Side-chain replacements in an antibody Fv modelled against 8-oxo-dGTP diphosphatase

The target was 8-oxo-dGTP diphosphatase from Alphaproteobacteria: MLKAEPFGGAKLAALHHGHVLVYRRDDIPTIPFPGCIDLPGGGREGTESPVQCALRELHEEFGLDLPPARIIYARSYPNSHDTPLPSHFLALHLEAADIPAIRFGSEGCDPTLMPVTQFLAHPQAIPHLQQRLAACLATLNYTVS

The starting Fv, numbered sequentially along each chain, was: VH: QVQLQESGAEVMKPGASVKISCKATGYTFRNRNMEWMKQRPGGGLEYIGEIRTGRGTGYYNEKFKGKATFTADTSSNTAYMQLSSLTSEDSAVYYCARMHQFDDYWGQGTTLTVSS VL: DIELTQSPATLSVTPGDSVSLSCRASQSISDFLHWYQQKSHEPPRLLIKYAKYLQSGIPSRFSGSGSGTDFTLSINSVETEDFGMYFCGQSYDTPMTFGGGTKLEIK

Structure prediction before any mutation:
Amino acid sequence: MLKAEPFGGAKLAALHHGHVLVYRRDDIPTIPFPGCIDLPGGGREGTESPVQCALRELHEEFGLDLPPARIIYARSYPNSHDTPLPSHFLALHLEAADIPAIRFGSEGCDPTLMPVTQFLAHPQAIPHLQQRLAACLATLNYTVS
Amino acid sequence: QVQLQESGAEVMKPGASVKISCKATGYTFRNRNMEWMKQRPGGGLEYIGEIRTGRGTGYYNEKFKGKATFTADTSSNTAYMQLSSLTSEDSAVYYCARMHQFDDYWGQGTTLTVSS
Amino acid sequence: DIELTQSPATLSVTPGDSVSLSCRASQSISDFLHWYQQKSHEPPRLLIKYAKYLQSGIPSRFSGSGSGTDFTLSINSVETEDFGMYFCGQSYDTPMTFGGGTKLEIK
């Protein structure tokens, strides 16, 4: 097996019946997108795969332990400006049984399942995540009702 | 243990304003929205709206715009709802809550009676 | 706004009876339907989240079913502590809305 390709981080669209799991970033002026609506995810740690990265971040941020088999979409997005490394955008379906198990962590605030149509049009959502979610939903032929 | 403690019962005259408080303990106050509910005699529950406690930004059910105003004080972990221009239609029990999607925490309720 | 219609308005039963309470939504809300119990002079208490997921500490005689527009709360062998009001609520879209309630009372 060839060595895994390097990457910087992963973001996850955790979907439940036309809604997506979101939170708000800390409103700290020294970080990117302060106070914006964000998806679960973060930077790569160790030698983990993009799937492992997304699921580890989901666990850390929302307390969910979900198996890799739940992933229904994965796409790499290269950076067009410089190195840093590529980022990955993944998706899974949350089952209704997963939702009572959510335990939101201490970073950020306002966790919620937001209607996908609201996230895609939200003036405070992270713009490149809106674009990547839209592409993901189109690829999945996802019905947003 | 998450607890939501509301201020006590109020008896008010028509045209007055009232401010109901909801003190939160057992969690990081700014991390979760606070929801407000109205329950008239006979049982029906109405969602008034919610406040983003960290920013003080309120989101209101259209039916209650102009009637209800939400504020939050992060130094005392207390959310507030002010009801203005009271009428007998405002007589109800009012709850603060964290009950949407992930939670089931309710204040004990504040009974408001508006009478001449 | 999404309207929730509960029926019947009142159920008069004897302890030991089994009952079903209905909640119907004015549009599909998938499984974003929650059931609450409220006893006199108390706040509501969540019984069932997302149509069928029984909350911790709620007796197993309670169950929920349905998806889309039609939802049912079932109580197998009603106990005296079960008498009170039952509400359904939806979190599919804003504003959050509730049914008018079903009163479960002793016959």
């Amino acid at each position: 097996m060839l060595k895994a390709e390097p990457f910087g981080g992963a973001k996850l669209a955790a979907l439940h019946h036309g809604h997506v799991l979101v939170y708000r970033r800390d409103d700290i002026p020294t970080i990117p997108f302060p106070g914006c609506i964000d998806l679960p995810g973060g930077g790569r740690e160790g030698t983990e795969s993009p799937v492992q990265c997304a699921l580890r971040e989901l666990h850390e941020e929302f307390g969910l332990d979900l198996p890799p088999a739940r992933i229904i979409y994965a796409r790499s997005y290269p950076n067009s400006h410089d190195t840093p490394l590529p980022s990955h955008f993944l998706a899974l379906h949350l089952e209704a049984a997963d939702i009572p198990a959510i335990r939101f962590g201490s970073e950020g605030c306002d966790p919620t399942l937001m209607p996908v149509t609201q996230f895609l049009a939200h003036p405070q959502a992270i713009p490149h995540l809106q674009q990547r979610l839209a592409a993901c939903l189109a690829t999945l032929n996802y019905t947003v009702s | 243990q998450v607890q939501l403690q509301e201020s006590g019962a109020e008896v008010m005259k028509p045209g007055a304003s009232v401010k109901i408080s909801c003190k939160a303990t057992g969690y990081t106050f700014r991390n979760r929205n606070m929801e407000w509910m109205k329950q008239r005699p006979g049982g029906g529950l109405e969602y008034i709206g919610e406040i983003r406690t960290g920013r003080g930004t309120g989101y209101y059910n259209e039916k209650f715009k102009g009637k209800a105003t939400f504020t939050a004080d992060t130094s005392s972990n207390t959310a507030y709802m002010q009801l203005s221009s009271l009428t007998s239609e405002d007589s109800a029990v009012y709850y603060c809550a964290r009950m949407h999607q992930f939670d089931d925490y309710w204040g004990q309720g504040t009974t408001l009676t508006v009478s001449s | 706004d999404i309207e929730l219609t509960q029926s019947p308005a009142t159920l008069s039963v004897t302890p030991g009876d089994s009952v079903s309470l209905s909640c119907r939504a004015s549009q599909s809300i998938s499984d974003f339907l929650h059931w609450y119990q409220q006893k006199s002079h108390e706040p509501p208490r969540l019984l069932i989240k997302y149509a069928k997921y029984l909350q911790s500490g709620i007796p197993s005689r309670f169950s929920g079913s349905g998806s889309g527009t039609d939802f049912t709360l079932s109580i197998n062998s009603v106990e005296t502590e079960d008498f009170g009001m039952y509400f359904c609520g939806q979190s599919y879209d804003t504003p959050m809305t509730f049914g008018g309630g079903t009163k479960l009372e002793i016959k």

All structures and outcomes described here were computed, and none was measured experimentally.

Modeling suggested that, upon light-chain F32H and S91M, the binder lost much of its affinity for the target. Light-chain Phe32 in CDR-L1 had rested against target His16 and His19, while light-chain Ser91 in CDR-L3 had no consistent partner. The variant could not be placed reliably, so the smaller, more polar ring and the added bulk of methionine were both possible causes. The starting design remained the baseline.

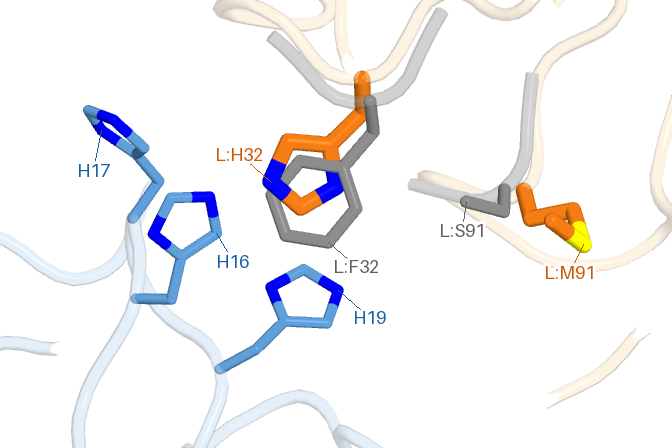
Light-chain F32H and S91M laid onto the baseline pose, with old side chains gray, new ones orange and target His16, His17 and His19 blue. Each close-up shows one of several predicted models, with close polar atoms joined by dashes; the discussion ignores those that don't recur across predictions.

Applied together, heavy-chain N31H and light-chain Y53F were predicted to benefit binding. In CDR-H1, histidine kept asparagine's packing on target Cys109 and its backbone hydrogen bond to Asp110. In CDR-L2, phenylalanine covered target Ala96 and Ala97 as tyrosine had, and also reached Pro100, a nonpolar helical patch that plausibly suited a ring without a hydroxyl. Heavy-chain Arg52 meanwhile moved its salt bridge from target Asp110 to Asp27. Neither replacement could be credited alone, and both entered the baseline.

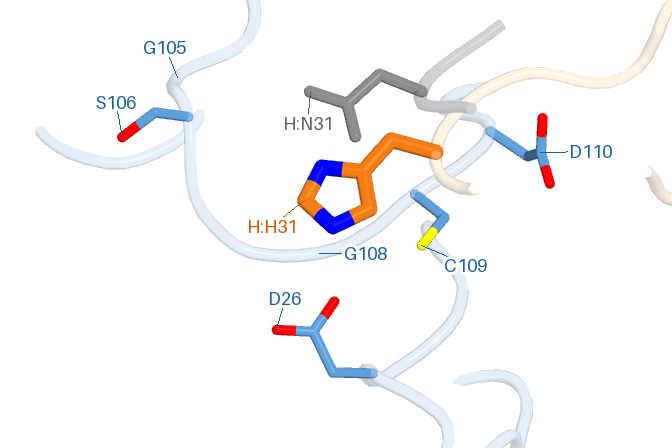
Heavy-chain N31H with target Asp26, Cys109 and Asp110.

Heavy-chain F102Y with light-chain D31T was expected to lower affinity sharply. Heavy-chain Phe102 in CDR-H3 had sat among target Leu21, Ile102, Pro111 and Thr112, and light-chain Asp31 in CDR-L1 had hydrogen-bonded to target His16. No dependable pose emerged. A hydroxyl may have been costly in that mostly hydrophobic site, or threonine may have failed to stand in for the carboxylate. The baseline stayed as it was.

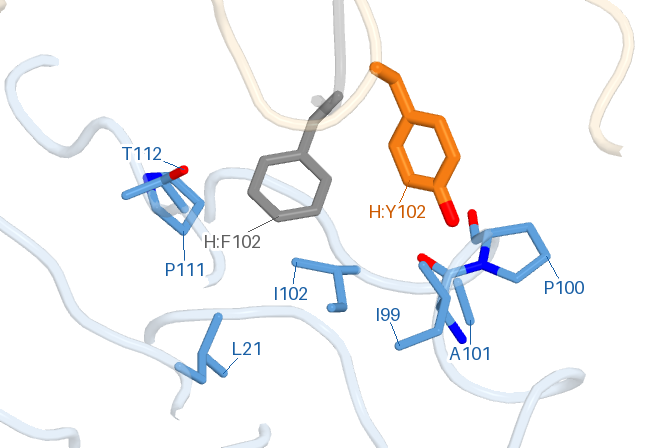
Heavy-chain F102Y with target Leu21, Ile102, Pro111 and Thr112.

Upon light-chain F53W, the modelled binder lost a great deal of affinity. Phenylalanine had spanned target Ala96, Ala97 and Pro100, whereas tryptophan touched only the proline. The indole was probably too large to lie along the helix as the six-membered rings had, and the baseline kept phenylalanine.

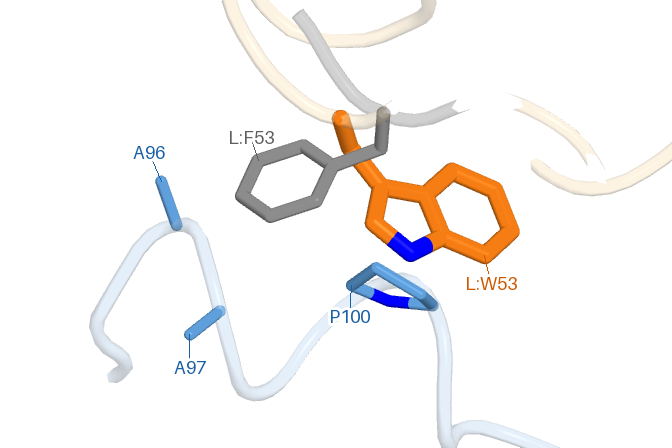
Light-chain F53W with target Ala96, Ala97 and Pro100.

Heavy-chain R52W was predicted to be strongly beneficial for binding. This CDR-H2 arginine had formed a salt bridge with target Asp27, but it also pressed against the like charge of target Arg24. Tryptophan packed on Arg24, Asp27 and Gly35, while heavy-chain Asn33 and Arg55 gained packing on target Asp110 and Asp27, respectively. The likely explanation was that a broad, neutral ring removed the repulsion and covered the surface well, leaving Arg55 to pair with the aspartate. This variant became the baseline.

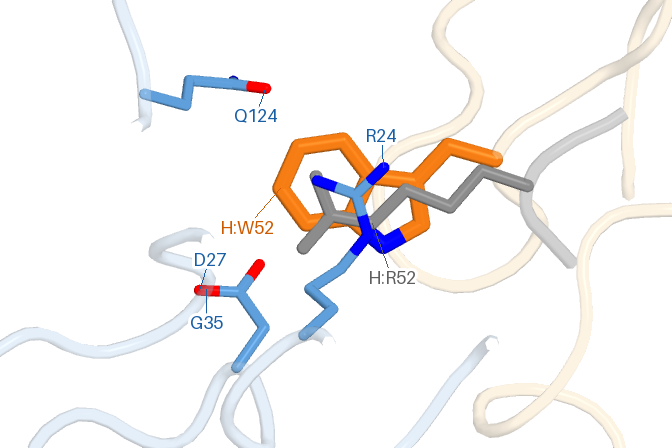
Heavy-chain R52W with target Arg24, Asp27 and Gly35.

Heavy-chain H31L was expected to reduce affinity substantially. In the current baseline, heavy-chain His31 hydrogen-bonded to target Asp26. Leucine kept the contacts with target Cys109 and the Asp110 backbone but could only lean on Asp26, and heavy-chain Arg55 lost its packing on target Asp27. New contacts from heavy-chain Arg32 to target Asp110 and heavy-chain Tyr59 to target Gln124 did not compensate. The carboxylate of Asp26 seemed to need a polar partner, and histidine stayed.

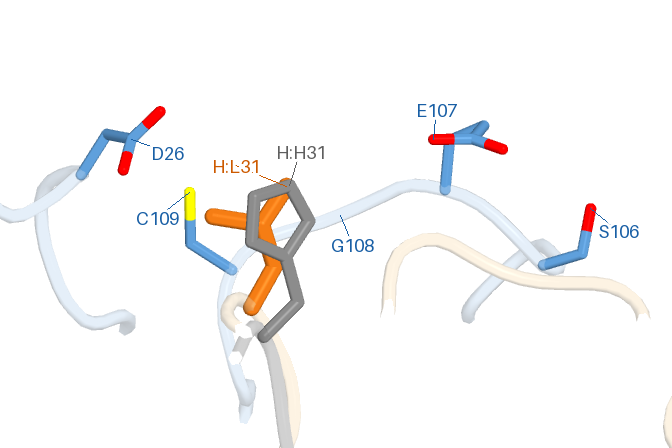
Heavy-chain H31L with target Asp26, Gly108 and Cys109.

Modeling suggested that, with heavy-chain H31N and Q101N, the binder lost considerable affinity. In CDR-H3, heavy-chain Gln101 had only grazed target Thr112, whereas asparagine hydrogen-bonded to it and packed on Asp110 and Pro111. However, the restored heavy-chain Asn31 did not bond to target Asp26, and heavy-chain Arg30 lost its salt bridge to that same residue. Releasing Asp26 may have outweighed the gains, although the two replacements could not be separated. Neither was kept.

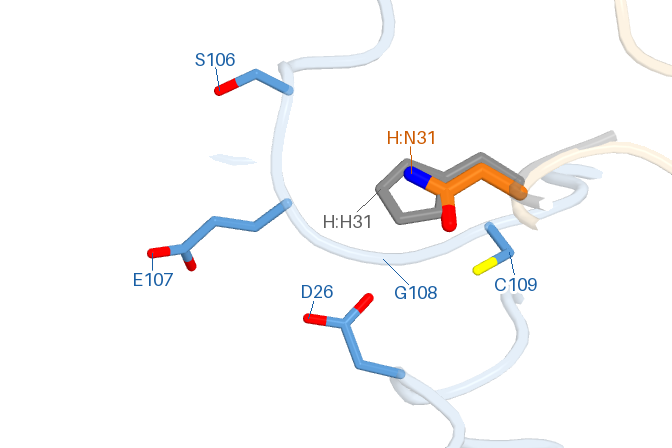
Heavy-chain H31N with target Asp26, Gly108 and Cys109.

Light-chain Y92E, in CDR-L3, was predicted to be detrimental to binding. Glutamate preserved tyrosine's packing and backbone hydrogen bond at target His19 but lost the hydrogen bond to the backbone of target Ser145. Light-chain Phe32 picked up a contact with target His17. Tyrosine's reach and hydroxyl probably made the difference, and it remained in the baseline.

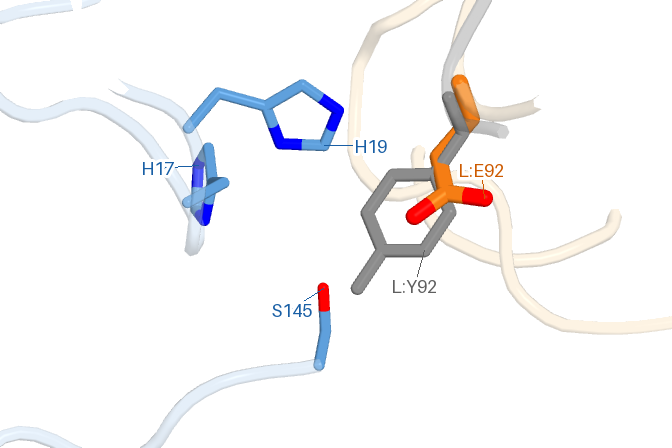
Light-chain Y92E with target His17, His19 and Ser145.

Light-chain S30K with F32T was expected to lower affinity. In CDR-L1, lysine packed on target His17 just as serine had. Threonine, though, made no lasting contact where phenylalanine had touched target His16, His19 and Leu113, and light-chain Tyr50 also lost Leu113. The missing ring was the likelier cause, though it was not tested alone. The variant was set aside.

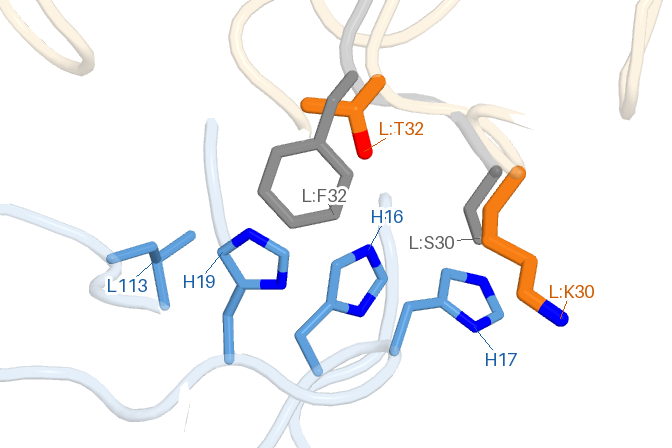
Light-chain F32T and S30K with target His16, His17, His19 and Leu113.

Upon heavy-chain N33F, the binder's modelled affinity fell steeply. This CDR-H1 asparagine had packed against target Asp110 and hydrogen-bonded to it through the backbone. The variant had no convincing pose, so I could only infer that a bulky nonpolar ring fitted poorly so close to an acidic residue. Asparagine stayed.

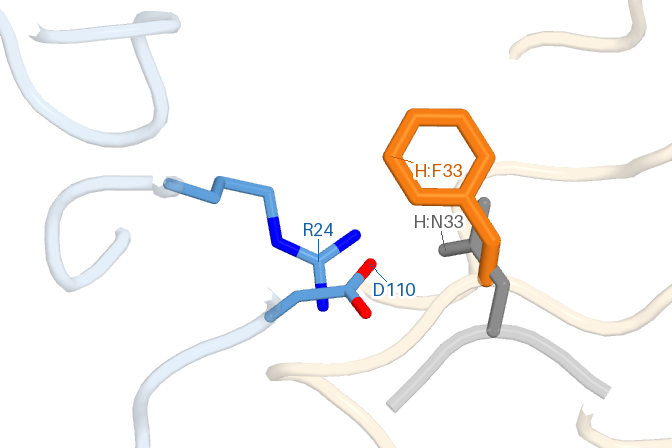
Heavy-chain N33F with target Arg24 and Asp110.

Applied together, heavy-chain H100Y and light-chain D31E were predicted to be highly detrimental. Heavy-chain His100 in CDR-H3 had only brushed target Thr112, while light-chain Asp31 packed on and hydrogen-bonded to target His16. Glutamate kept the charge but lengthened the side chain, and tyrosine added bulk. With the binding mode uncertain, the contacts could not say which mattered. The baseline was unchanged.

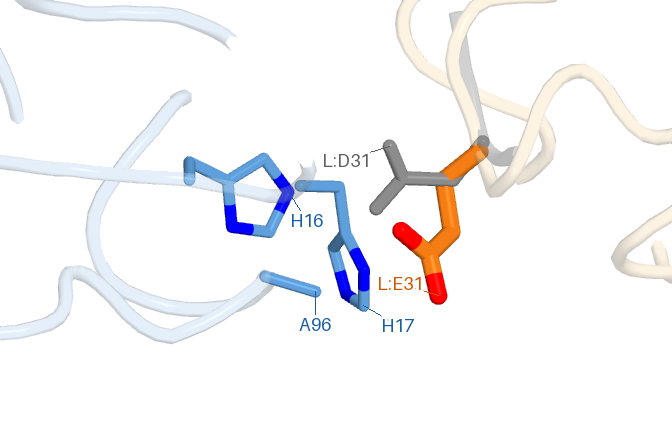
Light-chain D31E with target His16, His17 and Ala96.

Heavy-chain Q101F was expected to weaken binding greatly. Where glutamine had scarcely met the target, phenylalanine packed on Leu21, Ile102, Pro111, Thr112 and Leu113, largely the site used by heavy-chain Phe102. That neighbor lost target Ile102 and picked up Ile99 and Pro100. Heavy-chain Arg32 gained target Pro111, but heavy-chain His31 lost its bond to target Asp26, and heavy-chain Trp52 lost target Asp27. The added ring apparently competed for an occupied site and disturbed the other loops. Glutamine was retained.

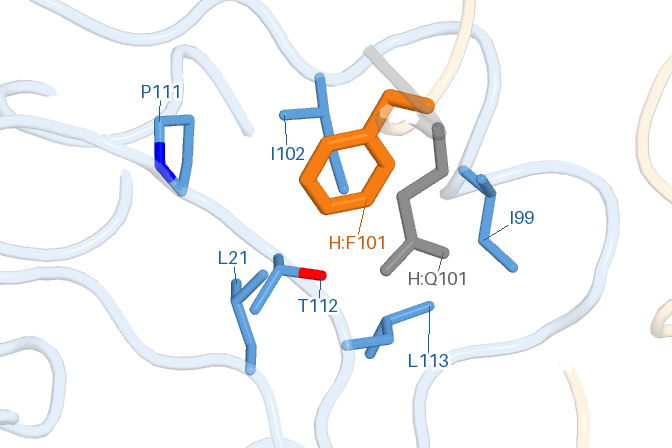
Heavy-chain Q101F with target Leu21, Ile102, Pro111, Thr112 and Leu113.

Modeling suggested that, upon heavy-chain R32L and Q101L, the binder lost much of its affinity. Heavy-chain Arg32 in CDR-H1 had lain against target Phe104, and heavy-chain Gln101 had been marginal to the interface. Both replacements exchanged polar groups for branched hydrocarbon, but without a trustworthy pose the loss went unexplained. Neither was carried forward.

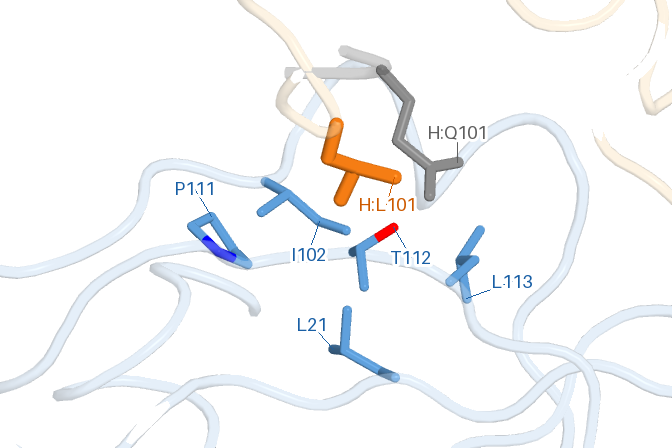
Heavy-chain Q101L with target Leu21, Ile102, Pro111 and Thr112.

Heavy-chain H31F with light-chain D31L was predicted to be very harmful to binding. Heavy-chain His31 had hydrogen-bonded to target Asp26, and light-chain Asp31 to target His16. Neither new side chain could make such a bond, which may explain why the variant found no clear placement, though either replacement might have sufficed. The baseline stood.

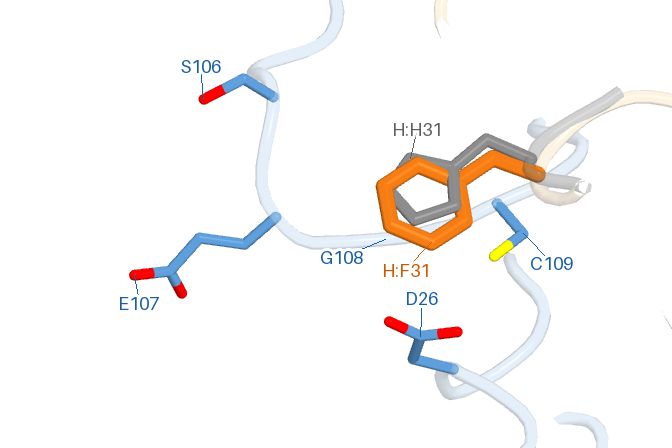
Heavy-chain H31F laid onto the baseline pose, with target Asp26, Gly108 and Cys109.

The best design carried heavy-chain N31H and R52W and light-chain Y53F. It had a confidently modelled interface and was predicted to bind far better than the starting Fv: VH: QVQLQESGAEVMKPGASVKISCKATGYTFRHRNMEWMKQRPGGGLEYIGEIWTGRGTGYYNEKFKGKATFTADTSSNTAYMQLSSLTSEDSAVYYCARMHQFDDYWGQGTTLTVSS VL: DIELTQSPATLSVTPGDSVSLSCRASQSISDFLHWYQQKSHEPPRLLIKYAKFLQSGIPSRFSGSGSGTDFTLSINSVETEDFGMYFCGQSYDTPMTFGGGTKLEIK

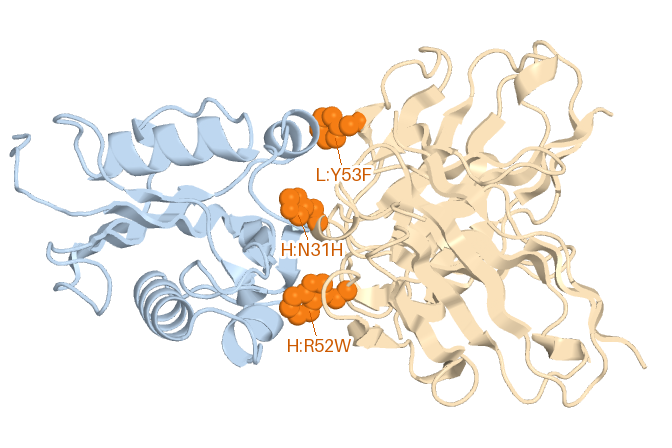
The final complex, with the target pale blue, the binder pale orange and side chains differing from the start as orange spheres.

The predictions favored polar partners for the target's acidic loops: heavy-chain Arg30 and His31 at Asp26, heavy-chain Arg55 at Asp27, and the compact heavy-chain Asn33 at Asp110. Beside target Arg24, they preferred tryptophan to a positive charge at heavy-chain position 52, the clearest single gain.

On the nonpolar surfaces, the favored design placed heavy-chain Phe102 against target Leu21, Ile102 and Pro111, light-chain Tyr50 on Ile99 and Leu113, and light-chain Phe53 along Ala96, Ala97 and Pro100. Around target His16 and His19, it kept light-chain Asp31, Phe32 and Tyr92, although only the tyrosine was tested alone.

The predictions argued against leucine at heavy-chain position 31, phenylalanine at heavy-chain positions 33 and 101, tryptophan at light-chain position 53 and glutamate at light-chain position 92. Extra hydrophobic packing was not favored when it came at the cost of the polar bonds to target Asp26.